# Fitting a helical minibinder to a DUF3231 family protein

A surface that mixes hydrocarbon with charge poses a double problem: a binder must cover the nonpolar patches without stranding the polar groups beside them. The site considered here, on a DUF3231 family protein from Ectobacillus, combined aromatic and aliphatic side chains on helices, scattered glutamates and lysines, and a loop with accessible backbone groups.

Target sequence: MLPIETDYIDSKKYLSGSNPFSNPRPLNAIEISHLYMNIQTNYIGAKLATSFAQTSQTLRVQEYMLQGKELSNKHVKIFSSALVDNDTIVPGSPDVCITYSTTSIFSDKLMMFHMSFLGAAGIGNYETAAAASQRNDLVLSYERLSLEIAKYAKDDAYLMLQNNWLEQPPGTKDKDKLAKEKE

Starting binder, 73 residues: MTVQEARDRVSRMNDEEAIDFIFYLFKQAREARERAREGGEPNEDGLTPQEYAELISAAAQQFLLQLLRRNLQ

Structure prediction before any mutation:
Amino acid sequence: MLPIETDYIDSKKYLSGSNPFSNPRPLNAIEISHLYMNIQTNYIGAKLATSFAQTSQTLRVQEYMLQGKELSNKHVKIFSSALVDNDTIVPGSPDVCITYSTTSIFSDKLMMFHMSFLGAAGIGNYETAAAASQRNDLVLSYERLSLEIAKYAKDDAYLMLQNNWLEQPPGTKDKDKLAKEKE
Amino acid sequence: MTVQEARDRVSRMNDEEAIDFIFYLFKQAREARERAREGGEPNEDGLTPQEYAELISAAAQQFLLQLLRRNLQ
Repeated sequence: MLPIETDYIDSKKYLSGSNPFSNPRPLNAIEISHLYMNIQTNYIGAKLATSFAQTSQTLRVQEYMLQGKELSNKHVKIFSSALVDNDTIVPGSPDVCITYSTTSIFSDKLMMFHMSFLGAAGIGNYETAAAASQRNDLVLSYERLSLEIAKYAKDDAYLMLQNNWLEQPPGTKDKDKLAKEKE
Repeated sequence: MTVQEARDRVSRMNDEEAIDFIFYLFKQAREARERAREGGEPNEDGLTPQEYAELISAAAQQFLLQLLRRNLQ
């Protein structure tokens, strides 16, 4: 077995389209950094969504939080797999007891606001990571997963609208109602 | 559509229309990124598909955060 043949076979296999979306090179430092950051933010998101599901006041918000937990865990698995395939140490779940200690006092409205902020930040983080990535598989993954976050965030916004948690300025309908009642 | 045109339009929308429009802008940004990978030409304003995607996505994120923040004050 010759080192040159092994190198050629490995390069050829990587470039031959056995993974048509892969870039043939290992992850660079910028790509690793974005994967680490996005894993950590999704771990935090999953822990927060889990706690919100345990403490939410309505079934509808609880179901939404369980969906967020599953979404975050899915994204952790996908990003972690990219690091494993690169023989890079995957960050574990942060030792974060902070998230568990505070959510029992959150209203459903405040829970939904937090998930909305996480969703908006997640879309931005994935788009930044995609733009910074040179491997085609990472770019496609970030873009696909950003759509999943966008769908989740859109559902958040509609749930808040349905519960009248988005009234700013106090809705036009609310002003008309108050005018008729002559405060 | 330009970012300023999008801002002008969203300012006249009710909340339901704004939600739909914001997420339409996110979709437009994603489609533009796909065109960028395929080597798309600059638009009529001289923006490459990648530049357009970045501007529209940033605008959509800002509009969403503004919509959400109104209920924190």

All structures were generated by a model, and all effects on binding were predicted by evaluating those structures, with nothing measured.

The starting binder engaged the site mainly through its second and third helices. A script chose the mutations, and each variant was built from and compared with the best design so far, called the incumbent.

## Asp15Ala/Gln61His

Predicted affinity rose sharply with Asp15Ala/Gln61His. On the binder's second helix, Asp15 had only grazed target Leu161, Leu166 and Glu167, whereas Ala15 made a backbone hydrogen bond to target Gln168. On the third helix, Gln61 had skimmed target Ala120, Gly124 and Glu127, whereas His61 settled against Ala120 and Ile123.

Removing a carboxylate near a target glutamate may have eased repulsion, and the flat imidazole may have covered the helical surface better. This comparison could not divide the credit. Both mutations were carried forward in the new incumbent.

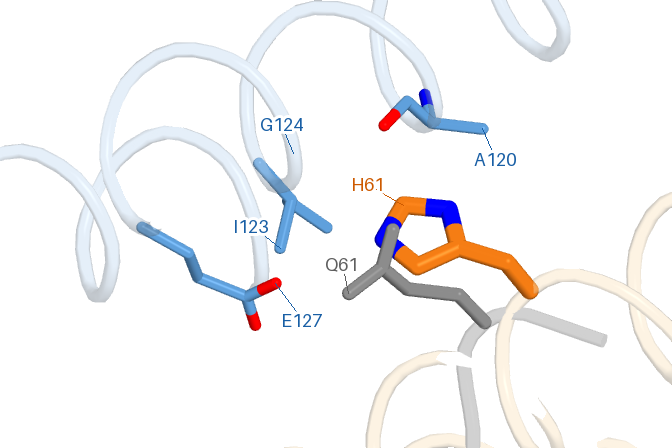
Gln61His with target Ala120, Ile123, Gly124 and Glu127; in the close-ups, the old side chain is gray, the new one orange and the target's residues blue. Throughout, dashed lines are the polar contacts of just the one model drawn; the discussion ignores those that don't recur across predictions.

## Ser57Asp

Ser57Asp underperformed the incumbent in silico. Ser57, on the binder's third helix, had formed a hydrogen bond with target Glu127, but the aspartate hardly reached that residue. A hydroxyl can donate a hydrogen bond to a carboxylate, while a second carboxylate ordinarily repels it, which probably explained the loss. A new hydrogen bond from binder His61 to the backbone of target Gly124 did not compensate, and serine was retained.

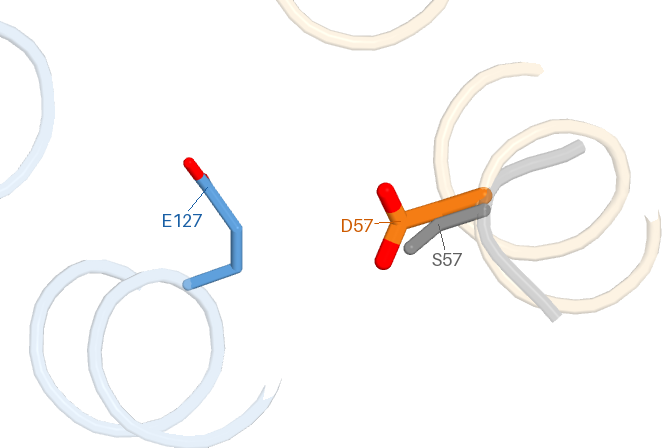
Ser57Asp beside target Glu127.

## Met13Arg/Asn14Asp

With Met13Arg/Asn14Asp, predicted affinity fell steeply. Both positions lay in the loop preceding the binder's second helix, where Met13 had brushed target Pro169 and Asn14 had rested against target Lys173. The variant yielded no reliable model of the complex, so its contacts could not be read. The original contacts did not explain so large a loss, and neither new charge could be blamed alone.

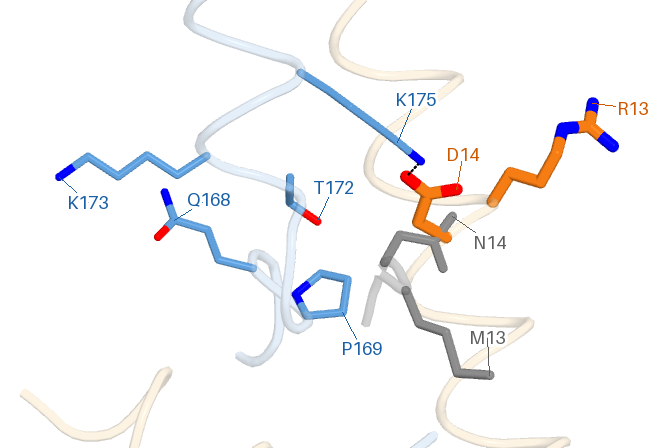
Met13Arg and Asn14Asp with target Gln168, Pro169, Thr172, Lys173 and Lys175.

## Ala15Met/Phe23Glu

Ala15Met/Phe23Glu underperformed by a wide margin in silico, and its placement on the target was uncertain. In the incumbent, Ala15 had made the backbone hydrogen bond to target Gln168, and Phe23, on the same helix, had covered target Ala150, Ala153 and Lys154. Alanine methyl groups and the hydrocarbon stem of lysine suit an aromatic ring, whereas a glutamate there would probably lose water at considerable cost. Methionine might also have crowded the target loop.

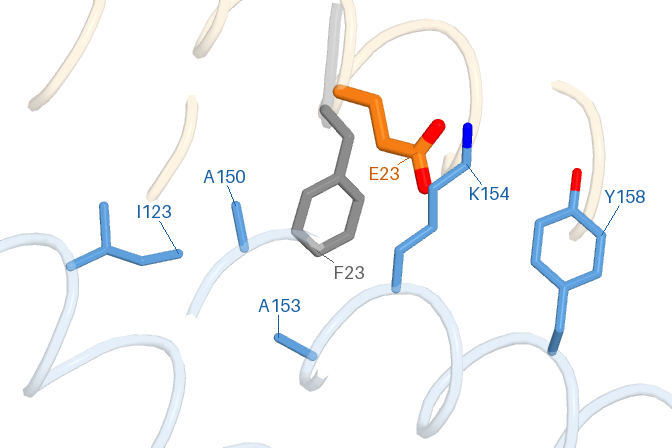
Phe23Glu, with the variant laid onto the earlier design's pose, among target Ile123, Ala150, Ala153, Lys154 and Tyr158.

## Phe23Tyr/Arg33Ala

A large fall in predicted affinity followed Phe23Tyr/Arg33Ala, with no dependable bound arrangement. Tyrosine preserved the ring that had covered target Ala150, Ala153 and Lys154, but added a hydroxyl to a largely nonpolar setting. Farther along the binder's second helix, alanine removed the arginine that had formed salt bridges with target Glu127 and Glu143. Either mutation could have been costly, so the pair did not establish whether tyrosine alone was tolerated.

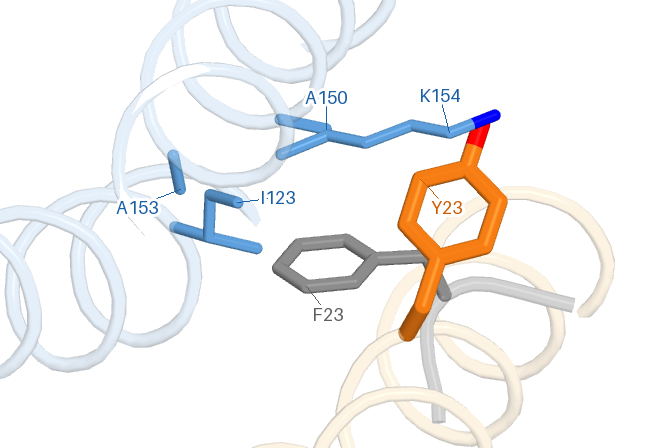
Phe23Tyr near target Ile123, Ala150, Ala153 and Lys154.

## Ser57His/Asn71Trp

Ser57His/Asn71Trp greatly lowered predicted affinity. His57 lay against target Glu127 without the hydrogen bond that serine had made. Near the end of the binder's third helix, Asn71 had contacted target Phe113, Trp165, Leu166 and Glu167, hydrogen bonding to the Glu167 backbone. Tryptophan bonded to the Trp165 backbone instead and reached target Lys109, while binder Leu68 lost contact with target Phe113.

The indole may have displaced its neighbor, although the lost serine bond could also have contributed. A larger side chain with new partners did not guarantee a better interface.

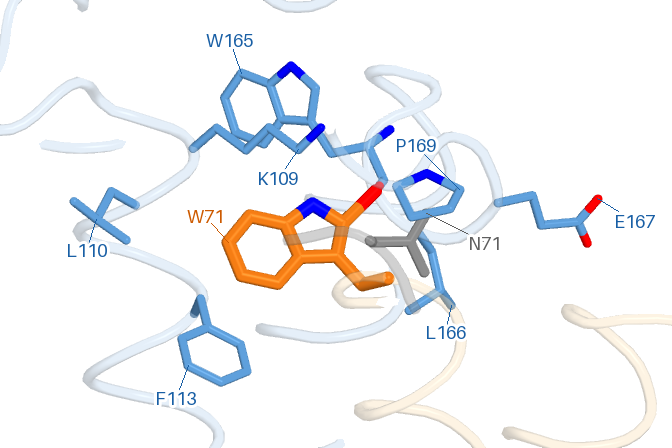
Asn71Trp with target Lys109, Leu110, Phe113, Trp165, Leu166, Glu167 and Pro169.

## Ala15Tyr/Ser57Ala

In silico, Ala15Tyr/Ser57Ala underperformed badly and could not be positioned with confidence. Tyrosine put a bulky ring where binder Ala15 had approached target Gln168 closely enough for a backbone hydrogen bond. Alanine at binder position 57 removed the hydroxyl that had bonded to target Glu127. Crowding and the loss of a donor were both plausible causes, and the variant did not separate them.

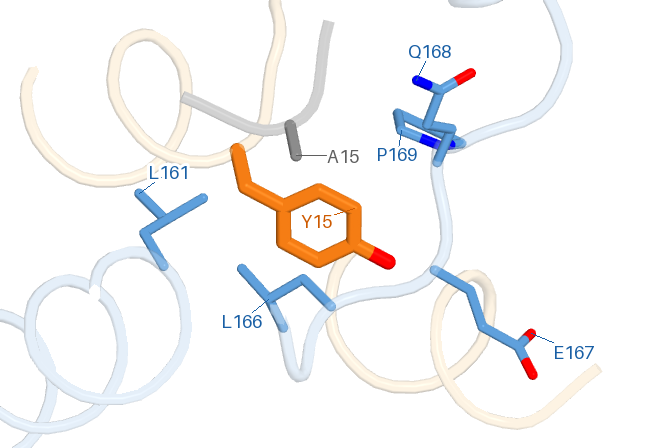
Ala15Tyr beside target Leu161, Leu166, Glu167, Gln168 and Pro169.

## Arg33Met

Predicted affinity dropped markedly with Arg33Met alone, and no trustworthy complex emerged. Methionine offered a long, flexible chain but could not reproduce the salt bridges from binder Arg33 to target Glu127 and Glu143. The result suggested that this acidic patch needed the charged guanidinium group, which also fitted the earlier loss in the variant containing Arg33Ala.

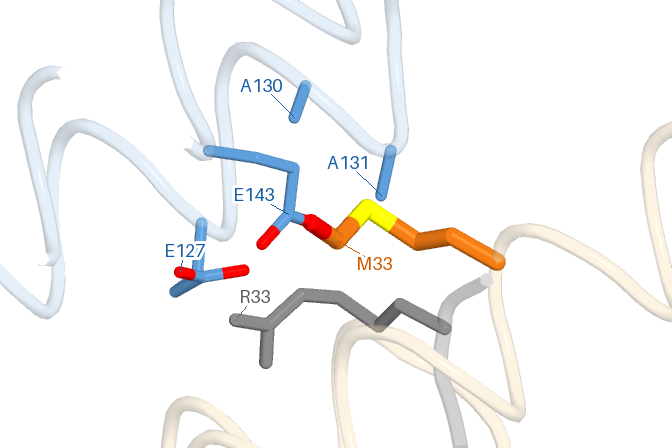
Arg33Met with target Glu127, Ala130, Ala131 and Glu143.

## Asp20Glu/Phe26Met

The pair Asp20Glu/Phe26Met, both on the binder's second helix, strongly underperformed in silico. Glu20 kept the aspartate's salt bridge to target Lys154 and hydrogen bond to target Tyr158, and added nonpolar contact with the latter. Met26 touched target Ile123, as phenylalanine had. Elsewhere, binder Arg69 gained contact with target Phe117, and binder Asn71 lost it with target Trp165.

These modest differences did not explain the size of the decline. Both replacements were more flexible than the originals, which may have carried a cost.

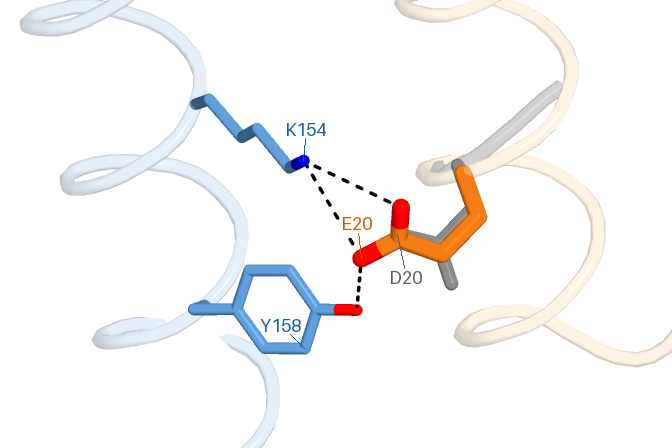
Asp20Glu beside target Lys154 and Tyr158.

## Phe26Trp

Phe26Trp caused a steep fall in predicted affinity and left the binding mode unresolved. Binder Phe26 had rested on target Ile123, and tryptophan preserved its aromatic character while enlarging the ring system. Together with the variant containing methionine, this suggested that the position depended on a particular shape as well as on hydrophobicity.

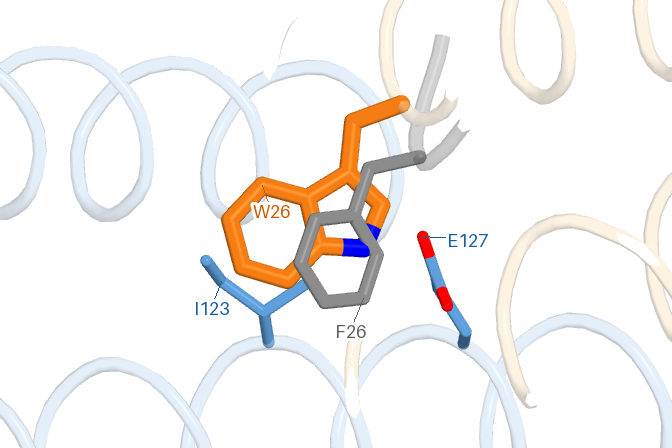
Phe26Trp near target Ile123 and Glu127.

## Leu68Thr

The Leu68Thr variant fell far below the incumbent in predicted affinity, without a credible docked structure. From the binder's third helix, Leu68 had nestled against target Phe113, Ser116 and Phe117. Threonine is shorter, more polar and less favorable in a helix, so it probably left this aromatic patch poorly covered and may have weakened the helix too.

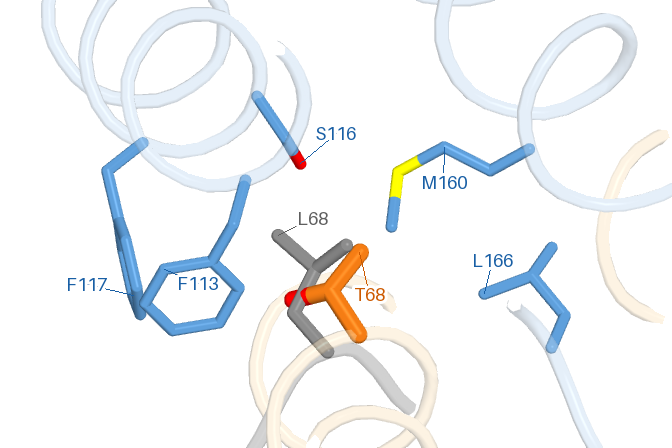
Leu68Thr among target Phe113, Ser116, Phe117, Met160 and Leu166.

## His61Ile/Asn71His

His61Ile/Asn71His underperformed heavily in silico, and the model could not settle on a complex. Isoleucine replaced the flat binder ring that had lain against target Ala120 and Ile123 with a branched hydrocarbon. Histidine replaced binder Asn71, which had fitted beside target Phe113 and bonded to the target's Glu167 backbone. Both rings tried at position 71 had thus accompanied large losses, consistent with a preference for the compact amide, but neither was tested alone.

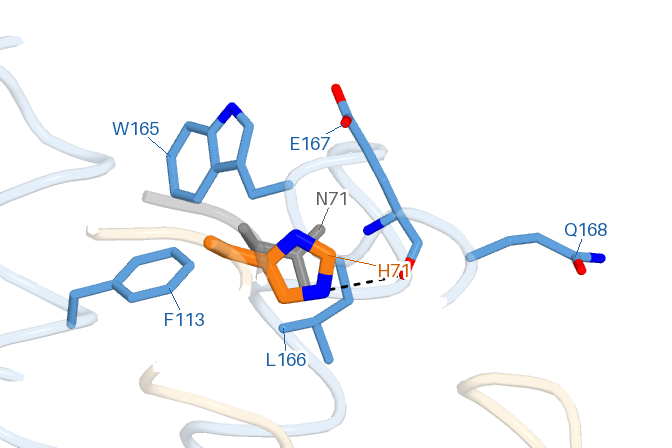
Asn71His with target Phe113, Trp165, Leu166, Glu167 and Gln168.

## Leu67Arg

Leu67Arg sent predicted affinity sharply down and gave no convincing bound structure. Leu67, on the binder's third helix, had made a nonpolar contact with Leu166 in the target loop. Arginine introduced a longer side chain whose charge needs water or a polar partner, and it probably could not be accommodated against that leucine.

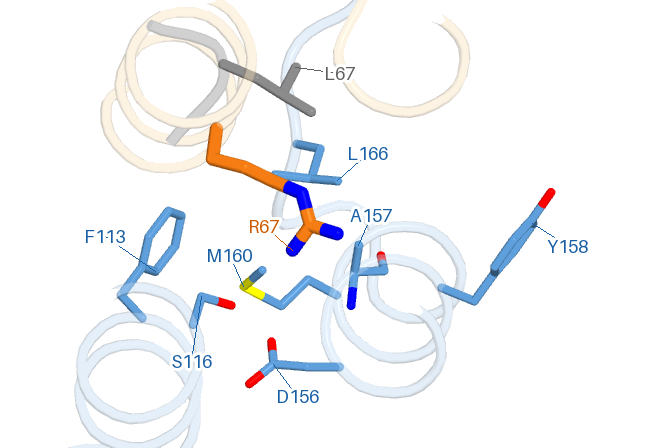
Leu67Arg, with the variant laid onto the earlier design's pose, near target Phe113, Ser116, Asp156, Ala157, Tyr158, Met160 and Leu166.

## Phe26Pro/Leu72Val

For Phe26Pro/Leu72Val, the fall in predicted affinity was again large and the geometry of binding uncertain. Proline removed the ring that had met target Ile123 and, lacking a backbone amide hydrogen, probably disturbed the binder's second helix. Valine shortened binder Leu72, which had reached target Phe113 and Phe117. Proline was the likelier culprit on chemical grounds, but its effect was not isolated.

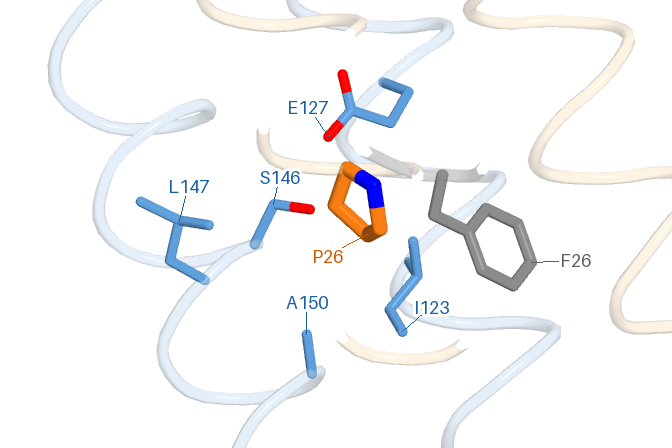
Phe26Pro with target Ile123, Glu127, Ser146, Leu147 and Ala150.

## Ile19Val

Ile19Val outperformed the incumbent by a wide margin in silico. On the binder's second helix, Ile19 had contacted target Ala157, Tyr158 and Leu161. Valine, smaller by a methylene group, kept Ala157 and Leu161 but released Tyr158. Binder Ala15 gained contact with target Glu167, and binder Arg70 formed a hydrogen bond to target Gln168.

There were losses too, including the salt bridge from binder Asp20 to target Lys154 and the contact between binder Glu16 and target Tyr158. The smaller side chain may have let the binder settle more favorably against the target loop. Val19 joined Ala15 and His61 in the new incumbent.

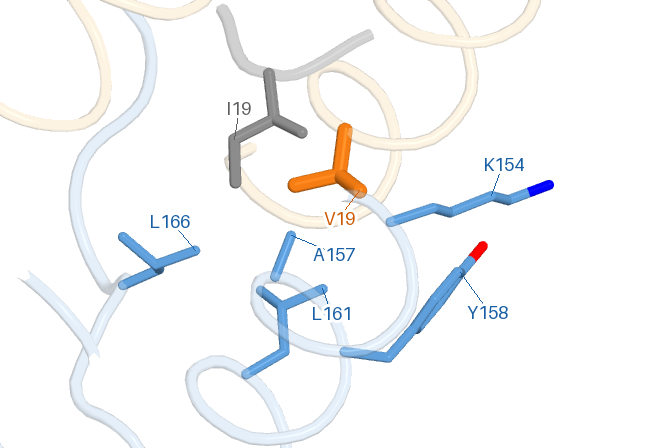
Ile19Val among target Lys154, Ala157, Tyr158, Leu161 and Leu166.

## Leu64Phe

Predicted affinity was essentially unchanged by Leu64Phe. Both side chains, projecting from the binder's third helix, lay against target Ala120. Nearby, binder His61 exchanged its hydrogen bond to the Ala120 backbone for one to target Glu127. The position apparently had room for a ring but gained nothing from it, and leucine stayed.

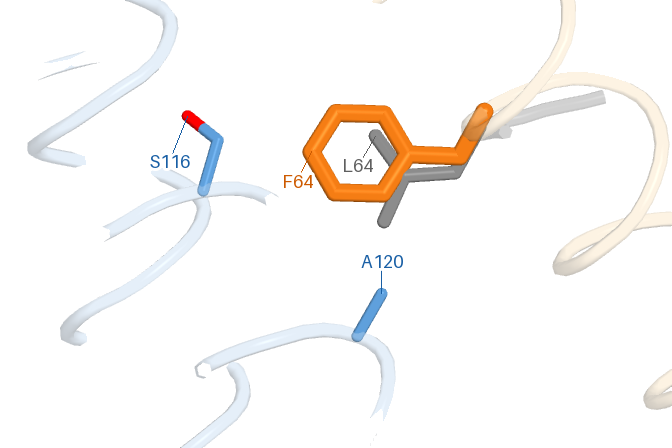
Leu64Phe beside target Ser116 and Ala120.

## His61Gln

His61Gln, which restored the starting residue, underperformed in silico. Like histidine, glutamine touched target Ala120 and hydrogen bonded to its backbone, and binder Leu65 gained contact with the same alanine. The contacts therefore did not explain the decline, though the rigid ring may have fitted better. This reversal isolated a benefit of His61 in the Val19 background, and histidine was kept.

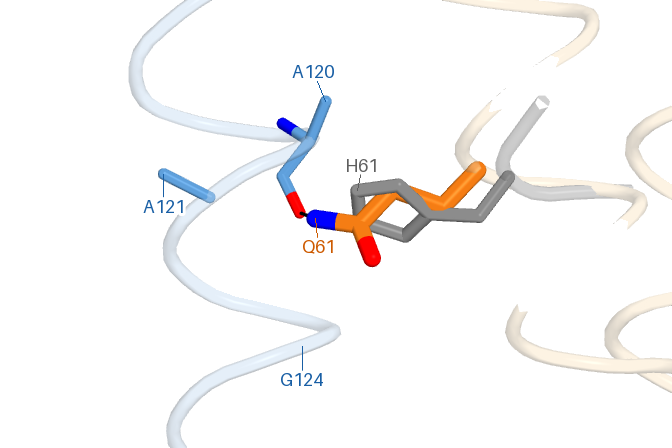
His61Gln with target Ala120, Ala121 and Gly124.

## The resulting design

The best design was Asp15Ala/Ile19Val/Gln61His. It far outperformed the starting binder in silico, and its interface was predicted with confidence.

Final sequence: MTVQEARDRVSRMNAEEAVDFIFYLFKQAREARERAREGGEPNEDGLTPQEYAELISAAAHQFLLQLLRRNLQ

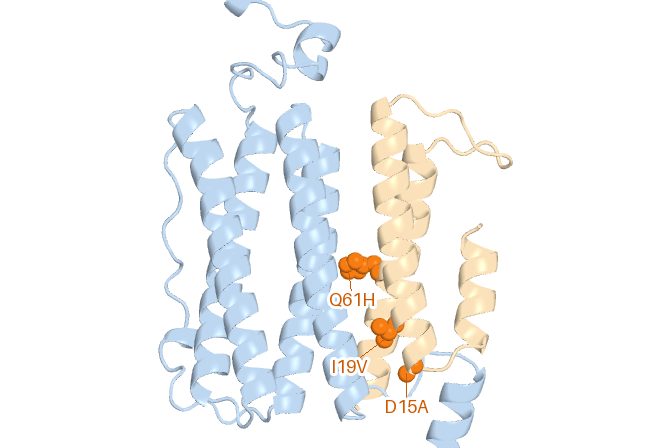
The whole final complex, with the target pale blue, the binder pale orange and the side chains that differ from the start as orange spheres.

## What the predictions favor

The predictions favored closely fitted nonpolar side chains. Binder Phe26 suited target Ile123, Leu67 suited target Leu166, and Leu68 suited target Phe113 and Phe117, each supported by a single mutation. Valine outperformed isoleucine at binder position 19, against target Ala157 and Leu161, and histidine outperformed glutamine at position 61, against target Ala120. Binder position 64 accepted leucine or phenylalanine.

Among the polar contacts, target Glu127 favored the positive charge of binder Arg33 and the small hydroxyl donor of Ser57. The final model also placed binder Phe23 over target Ala150 and Ala153, with binder Ala15 and Asn71 against the target loop, but these positions were changed only in pairs, so their requirements were less certain.

The choices to avoid, as far as the predictions went, were an acid facing target Glu127, loss of the charge at binder position 33, polar or charged replacements for binder Leu67 and Leu68, and a larger ring at position 26. Added bulk at binder positions 15 and 71 also warranted caution.